Side-chain replacements in a minibinder against a polymerase beta nucleotidyltransferase domain

The starting design is a 63-residue minibinder that lays two helices and their connecting loop against its target, a polymerase beta nucleotidyltransferase domain-containing protein from Gammaproteobacteria. Every structure and outcome here is a computed prediction, and none is a laboratory measurement.

Target sequence: MNQKHTLNALKKLAESDASIEVVWLYGSRAKGTADADSDFDLAIAFQSLPENRASYFTEDLAFQWMEQVNVKISIVDINQIPIPLAYNIIEEGEIIMSANPLRIHSEQSRVWSLWEEYRYEYLKNRA

Starting design: MLTEDEFFKKMGEDSQDFFNEYRRGKGGYYQLSSSEVYESFNIFEEQFDEEYEDDIDYIFASQ

Predicted starting complex, target first:
């Protein structure tokens, strides 16, 4: 199954899940440096979830999707990763699904602000 | 020598592989707590600083 076909299938899976507001593709598949065995690296902005969700929630979701598309999938919550990685995803990733376009803007604004603060503090602390 | 913008871009790029390996070592793609995310990045940052020590010195000196 080629990458375009796989991404369309992933988009449809994301659209069928009401807890998912935005999906970014990042990593080698987004950069065009992937080989046939490369993972599909996905970052997801979830709608507000119960505080006691299972520890393996993103792993379980990735396994469910892998069963349907038969490719390796990695899922991270965009709000549960280090800011430099989040910034890289926002700046270089590809949006493959959006059920709430306003969430795209709010996440971009949040990450950009945190990234600016991180850079400033990083350099200041190296004085 | 990296410019400041190139330095931080490299940090963002390098953090992806580190974070994915860190999650895998914690039992696959298990959902990390906020403190575990913080720990993962502190470890990464220490290794990154060691690798790019000369660039850090250069950037600081040019400010």
């Amino acid at each position: 199954m080629n990458q375009k076909h796989t991404l369309n299938a992933l988009k449809k899976l994301a659209e069928s899940d009401a807890s998912i507001e935005v999906v970014w593709l990042y990593g080698s598949r987004a950069k065009g440096t992937a080989d046939a065995d490369s993972d599909f690296d996905l970052a997801i902005a979830f709608q507000s979830l119960p505080e006691n969700r299972a520890s393996y929630f993103t792993e379980d979701l990735a396994f469910q999707w892998m069963e349907q598309v038969n490719v390796k999938i990695s899922i991270v919550d965009i709000n549960q990763i280090p800011i430099p990685l989040a910034y890289n995803i926002i700046e270089e990733g590809e949006i493959i699904m959006s059920a709430n376009p306003l969430r795209i803007h709010s996440e971009q604004s949040r990450v950009w602000s945190l990234w600016e603060e991180y850079r400033y503090e990083y350099l200041k602390n190296r004085a | 020598m990296l410019t400041e913008d190139e330095f931080f871009k490299k940090m963002g790029e390098d953090s992806q592989d580190f974070f994915n390996e860190y999650r895998r070592g914690k039992g696959g793609y298990y959902q990390l707590s906020s403190s575990e995310v913080y720990e993962s990045f502190n470890i990464f940052e220490e290794q990154f600083d060691e690798e790019y020590e000369d660039d850090i010195d250069y950037i600081f000196a040019s400010q």

On the binder's first helix, F8 rests against target W115, R119, Y122 and L123, while Q16 and F19 meet target L85. The loop runs past target S74. On the second helix, V37 and F41 cover target P82, and E45 and D49 hydrogen-bond to target Y118 and Y122, respectively. Each trial makes replacements in the parent sequence, meaning the best binder so far, and is compared with it.

Trial 1 makes D49T, replacing an aspartate that hydrogen-bonds to target Y122 and pairs with target R126. The prediction flags an affinity gain, and D49T is carried forward. T49 keeps the hydrogen bond without the salt bridge, suggesting that charge is dispensable here. Elsewhere, binder D17 gains a salt bridge to target K31, and binder R23 to target D39 and D41, which may contribute.

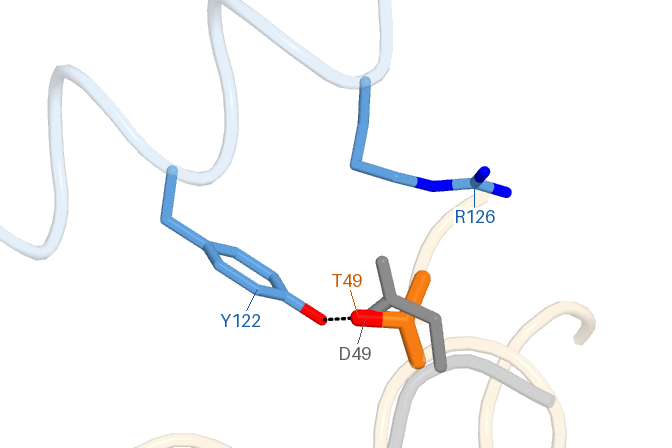
D49T beside target Y122 and R126, with the old side chain gray, the new one orange and target residues blue. Each close-up shows one of several predicted models, with close polar atoms joined by dashes; the discussion ignores those that don't recur across predictions.

Trial 2 makes E45Y in the second helix, where glutamate hydrogen-bonds to target Y118 and lies against Y122. Predicted affinity stands far below that of the parent sequence. The variant cannot be placed reliably on the target, perhaps because another bulky ring does not fit beside these tyrosines.

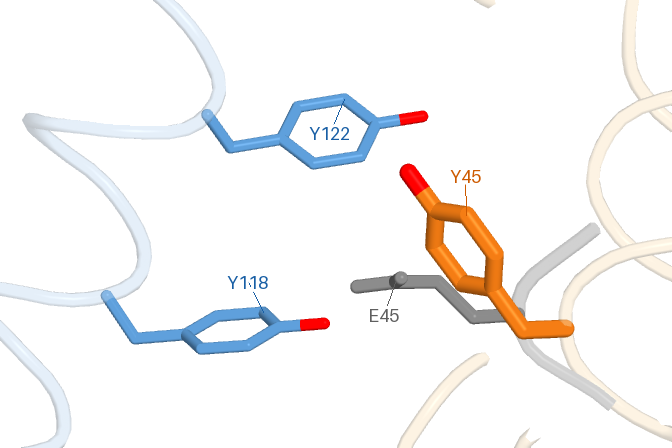
E45Y with target Y118 and Y122.

Trial 3 combines Q16M and Q31S. Binder Q16 touches target Y26 and L85 and hydrogen-bonds to K31, while loop residue Q31 meets target T58, E59 and I75. The result is predicted to bind about as tightly as the parent sequence, which is retained. M16 adds packing against target N88 and I89, and S31 preserves a hydrogen bond to the target I75 backbone. New packing may offset the polar contacts given up.

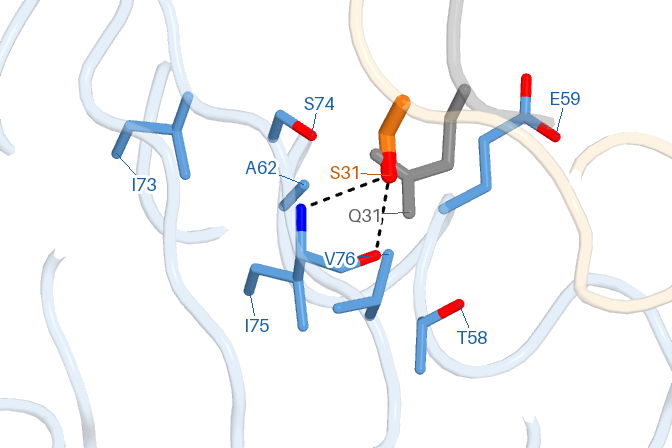
Q31S among target T58, E59, A62 and I73 through V76.

Trial 4 pairs F19L with Y29H. F19 lies against target V76 and L85, and loop residue Y29 against target M66 and K72. Modelled binding remains comparable, and neither replacement is kept. L19 only grazes the target and H29 makes no lasting contact, so neither original ring seems essential.

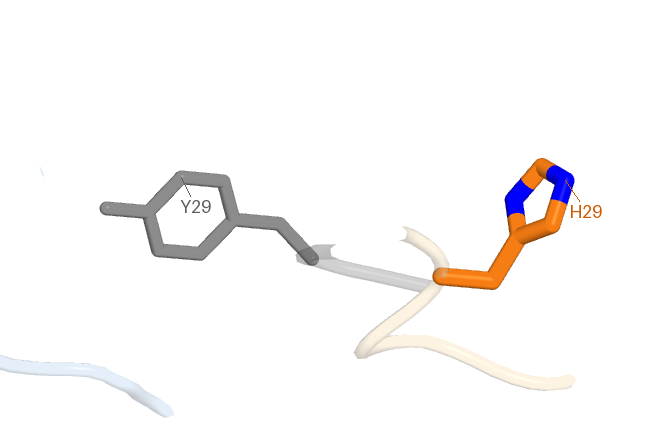
Y29H, with the old binder laid onto the new pose and no target residue near enough to draw.

Trial 5 makes N20S, at a first-helix asparagine that brushes target Y26, G27 and D41. The variant is expected to bind about as strongly, leaving the parent sequence unchanged. Serine just reaches target D41, consistent with a peripheral position.

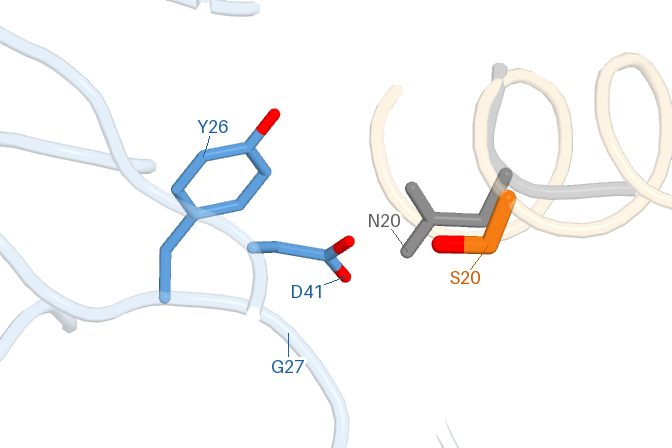
N20S near target Y26, G27 and D41.

Trial 6 makes T49V, at the threonine hydrogen-bonded to target Y122. The model expects binding to fall sharply. Valine only skims target Y122 and R126. Because it resembles threonine in shape but has a methyl in place of the hydroxyl, the missing hydrogen bond is the likely cause.

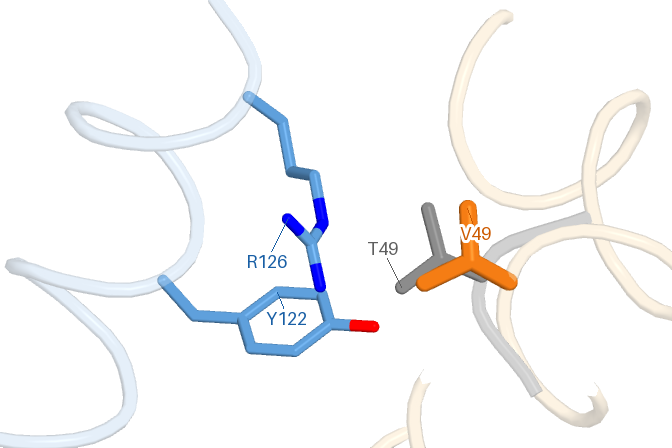
T49V beside target Y122 and R126.

Trial 7 makes I56Y, where a second-helix isoleucine rests on target Y122 and R126. The prediction flags a large affinity loss. Tyrosine adds packing against target L123 and hydrogen bonds to the backbones of L123, R126 and A127, while binder Y29, Q31 and F60 each give up some packing. These contacts do not readily explain so large a drop.

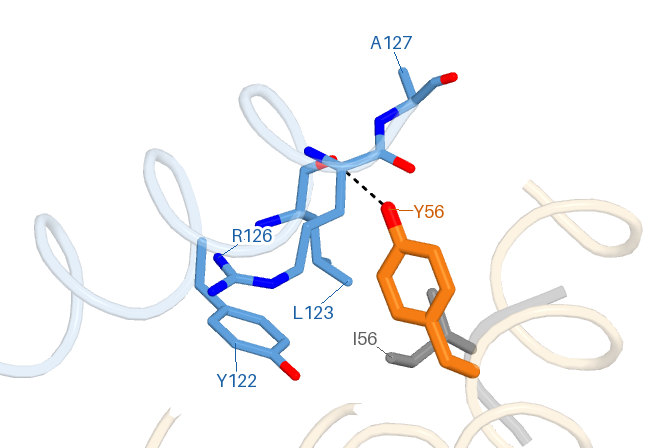
I56Y with target Y122, L123, R126 and A127.

Trial 8 combines F8R and R23F. F8 occupies the patch around target W115 and R119, and R23, further along the first helix, pairs with target D39 and D41 and hydrogen-bonds to S74. Computed affinity stands far below that of the parent sequence, and no dependable bound arrangement emerges. A positive charge beside target R119 could be responsible, as could removing the partner of the target aspartates.

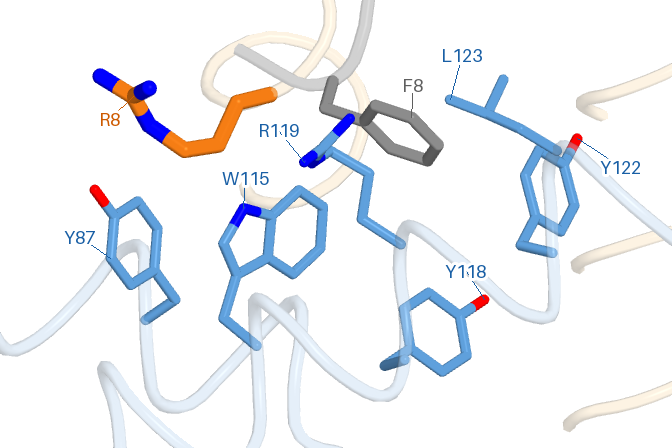
F8R among target Y87, W115, Y118, R119, Y122 and L123.

Trial 9 pairs Q16R with N20S. Q16 contacts target Y26, K31 and L85, while N20 lightly touches the surface around target D41. The result is predicted to be a much looser binder, with no trustworthy placement. Since N20S alone is neutral, Q16R is the likelier cause, perhaps because a long, charged side chain suits the surroundings of target L85 poorly.

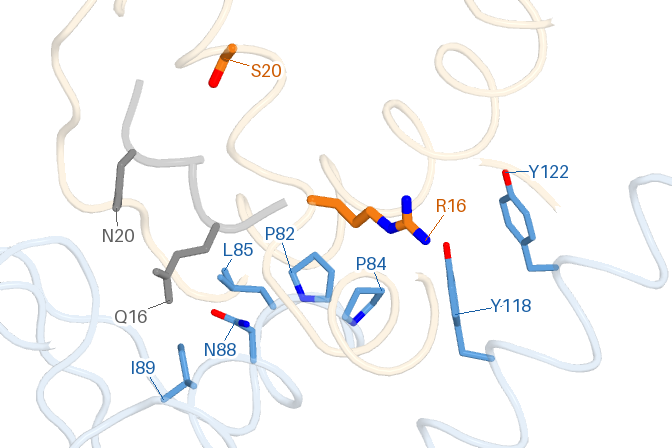
Q16R and N20S laid onto the earlier design's pose, with target residues including P84, L85, N88 and I89.

Trial 10 pairs G12A with N20S. First-helix G12 grazes target P84 and N88, and N20 again sits lightly by target D41. Predicted binding improves, and both replacements enter the parent sequence. A12 now presses against target W115, while S20 stays marginal. Given the neutral result for N20S alone, alanine probably supplies the gain, by filling a small gap and favoring the helix.

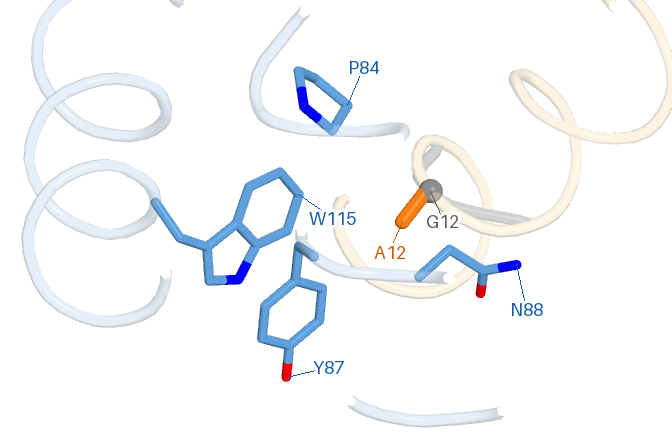
G12A with target P84, Y87, N88 and W115.

Trial 11 makes Q63M at the binder's C-terminus, which just reaches target L123. The variant is expected to bind about as strongly and is not adopted. Methionine finds no stable partner, plausibly because the chain end is mobile.

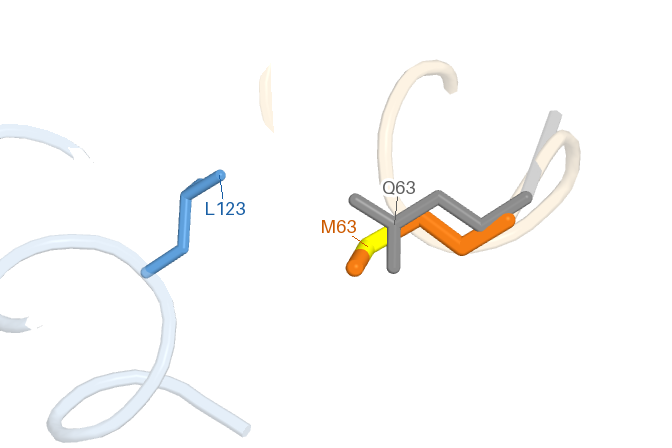
Q63M near target L123.

Trial 12 combines Q16N and F19N. Q16 lies against target Y26 and L85 and now hydrogen-bonds to N88, while F19 covers target V76 and L85. The model expects binding to fall steeply and cannot settle on a complex. Short polar side chains at both positions may leave this largely nonpolar surface poorly covered, though their effects cannot be separated.

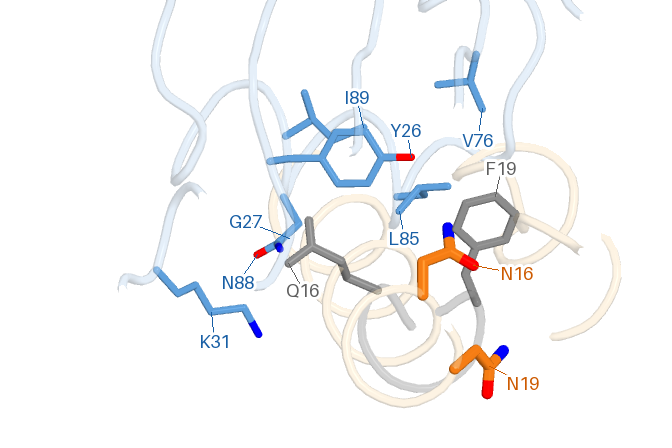
Q16N and F19N laid onto the earlier design's pose, with target residues including Y26, V76, L85 and N88.

Trial 13 pairs Y29G with F60I. Y29 touches target M66 and K72, and F60, late in the second helix, touches target L123, R126 and A127. The prediction flags an affinity gain, and both are carried forward. The G29 backbone hydrogen-bonds to target D39, binder Q31 gains contact with target A62 and the I73 backbone, and I60 stays against target R126 and A127. Glycine may let the loop settle more closely, but neither replacement is tested alone.

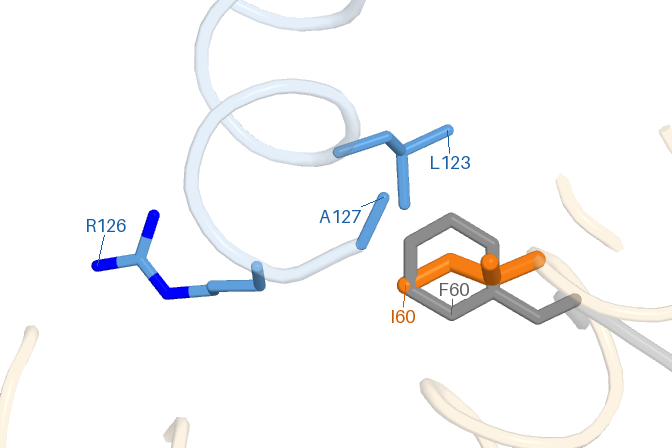
F60I beside target L123, R126 and A127.

Trial 14 combines F8D and R24K. F8 lies against target W115, R119, Y122 and L123, whereas binder R24 has no consistent partner. Predicted affinity stands below that of the parent sequence. D8 hydrogen-bonds to target W115 and pairs with R119 but no longer reaches Y122 or L123, and binder K24 stays unengaged. The new polar contacts probably fail to make up for the ring's broad packing.

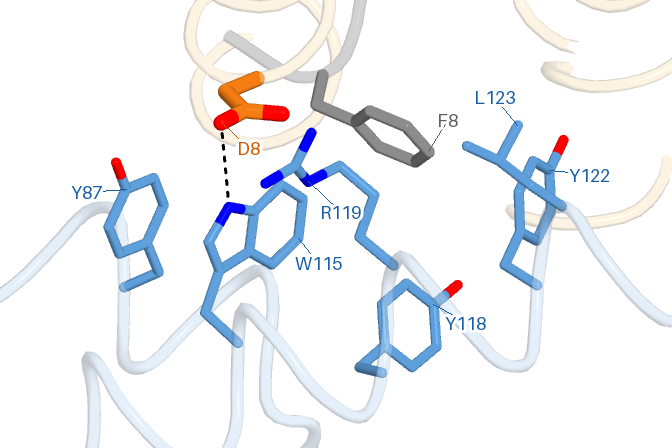
F8D among target Y87, W115, Y118, R119, Y122 and L123.

Trial 15 pairs F7L with S40A. First-helix F7 leans on target Y122, and second-helix S40 makes no regular contact. The result is predicted to bind about as tightly as the parent sequence, which stays. Neither new residue holds onto the target, suggesting that the F7 contact is expendable.

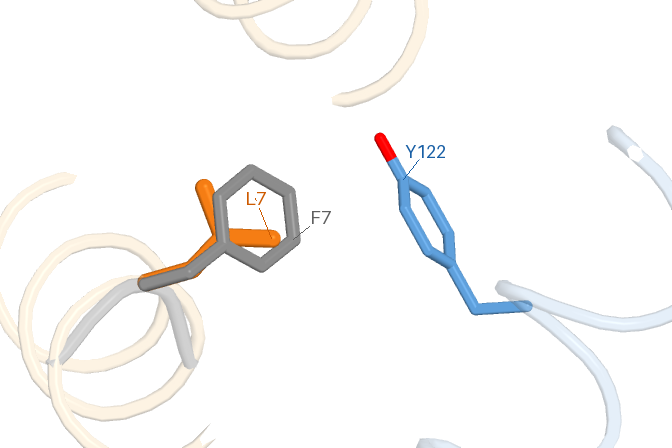
F7L beside target Y122.

Trial 16 makes E4M and D5T, early in the first helix. Both acids form salt bridges with target R119, and E4 also touches target L123. Modelled binding remains comparable, and the pair is not kept. M4 retains the packing and T5 disengages, so these salt bridges, possibly weakened by exposure to water, appear to add little.

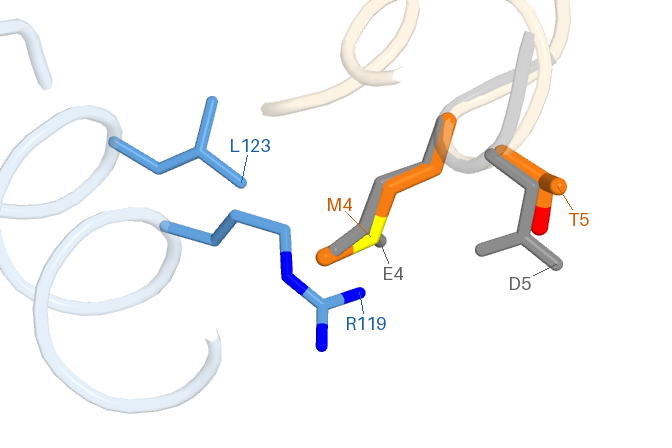
E4M and D5T with target R119 and L123.

Trial 17 combines F19I and R23K. F19 touches target Y26, V76 and L85, and R23 pairs with target D39 and D41. The variant is expected to bind about as strongly, so the parent sequence stands. I19 only brushes target L85, while K23 preserves the salt bridges, suggesting that either positive side chain serves.

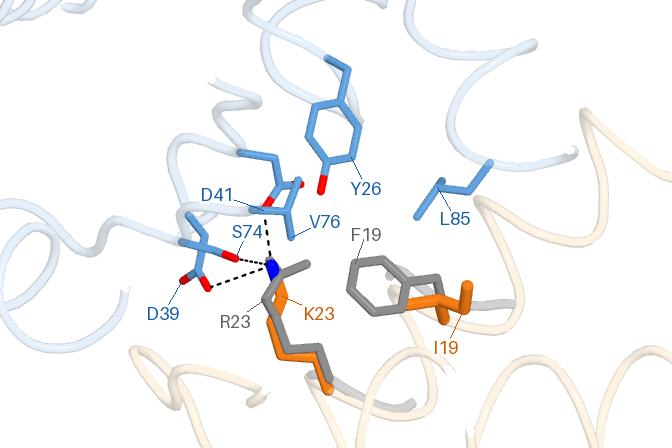
F19I and R23K with target Y26, D39, D41, S74, V76 and L85.

Trial 18 pairs F19I with Y38H. F19 has the same partners as before, and second-helix Y38 covers target Q80, I81 and P82 and hydrogen-bonds to the I81 backbone. The model expects binding to hold, and neither replacement is adopted. I19 again makes little contact. H38 loses the hydrogen bond but still covers target I81 and P82, which may be enough.

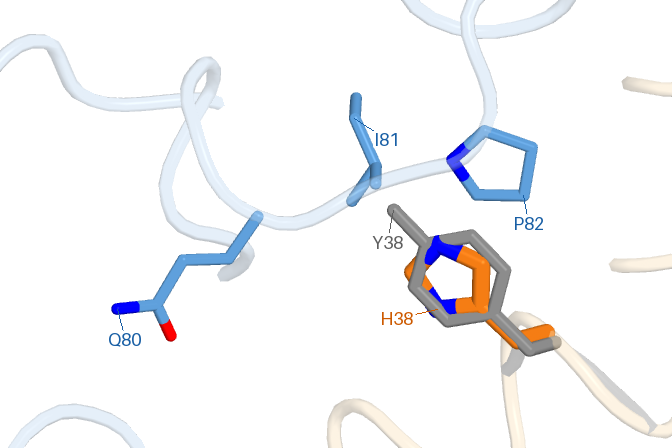
Y38H beside target Q80, I81 and P82.

Trial 19 combines F8M and Q31N. F8 spans target W115, R119, Y122 and L123, while Q31 touches target E59 and A62 and hydrogen-bonds to the I73 and I75 backbones. The prediction flags an affinity loss. M8 trades target L123 for Y118, N31 trades the bond to target I73 for one to T58, and binder G29 loses its bond to target D39. Either the missing ring or the shorter loop side chain could account for the decline.

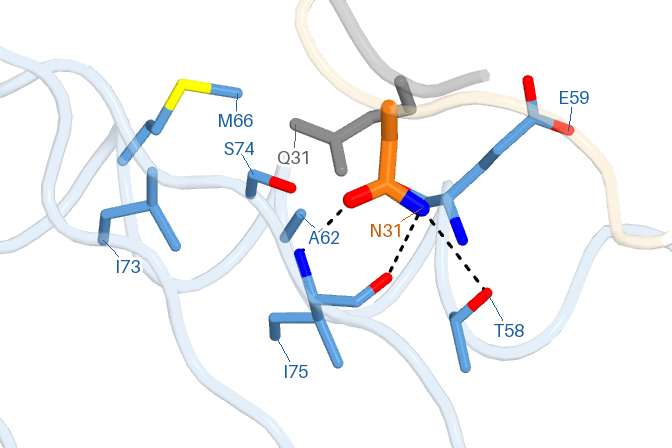
Q31N among target T58, E59, A62, M66 and I73 through I75.

The best design overall comes from trial 13 and carries G12A, N20S, Y29G, D49T and F60I. Its interface is modelled with confidence, and it is predicted to bind far better than the starting design.

Final design: MLTEDEFFKKMAEDSQDFFSEYRRGKGGGYQLSSSEVYESFNIFEEQFTEEYEDDIDYIIASQ

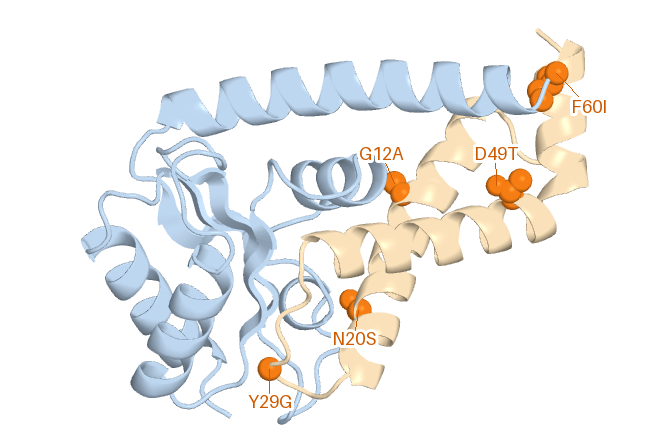
The whole final complex, with the target pale blue, the binder pale orange and side chains that differ from the start as orange spheres.

The predictions favor a binder that covers the target helix from W115 to R126 with close packing and well-placed hydrogen bonds. That means phenylalanine at binder position 8, alanine at 12, glutamate at 45 to reach target Y118, and threonine at 49 to reach target Y122. Isoleucine is much preferred to tyrosine at 56, and isoleucine at 60 is favored together with glycine at 29. Across the rest of the site, the predictions support glutamine or methionine at binder position 16, a nonpolar residue at 19, a positive charge at 23 facing target D39 and D41, and a residue at 31, such as glutamine, that bonds to the target strand's backbone.

Binder positions 4, 5, 7, 20, 38, 40 and 63 appear tolerant of the replacements tried. The predictions argue against tyrosine at 45 or 56, valine at 49 and arginine at 16. With less certainty, because the replacements come in pairs, they also disfavor removing the ring at 8, placing phenylalanine at 23, or putting asparagine at both 16 and 19.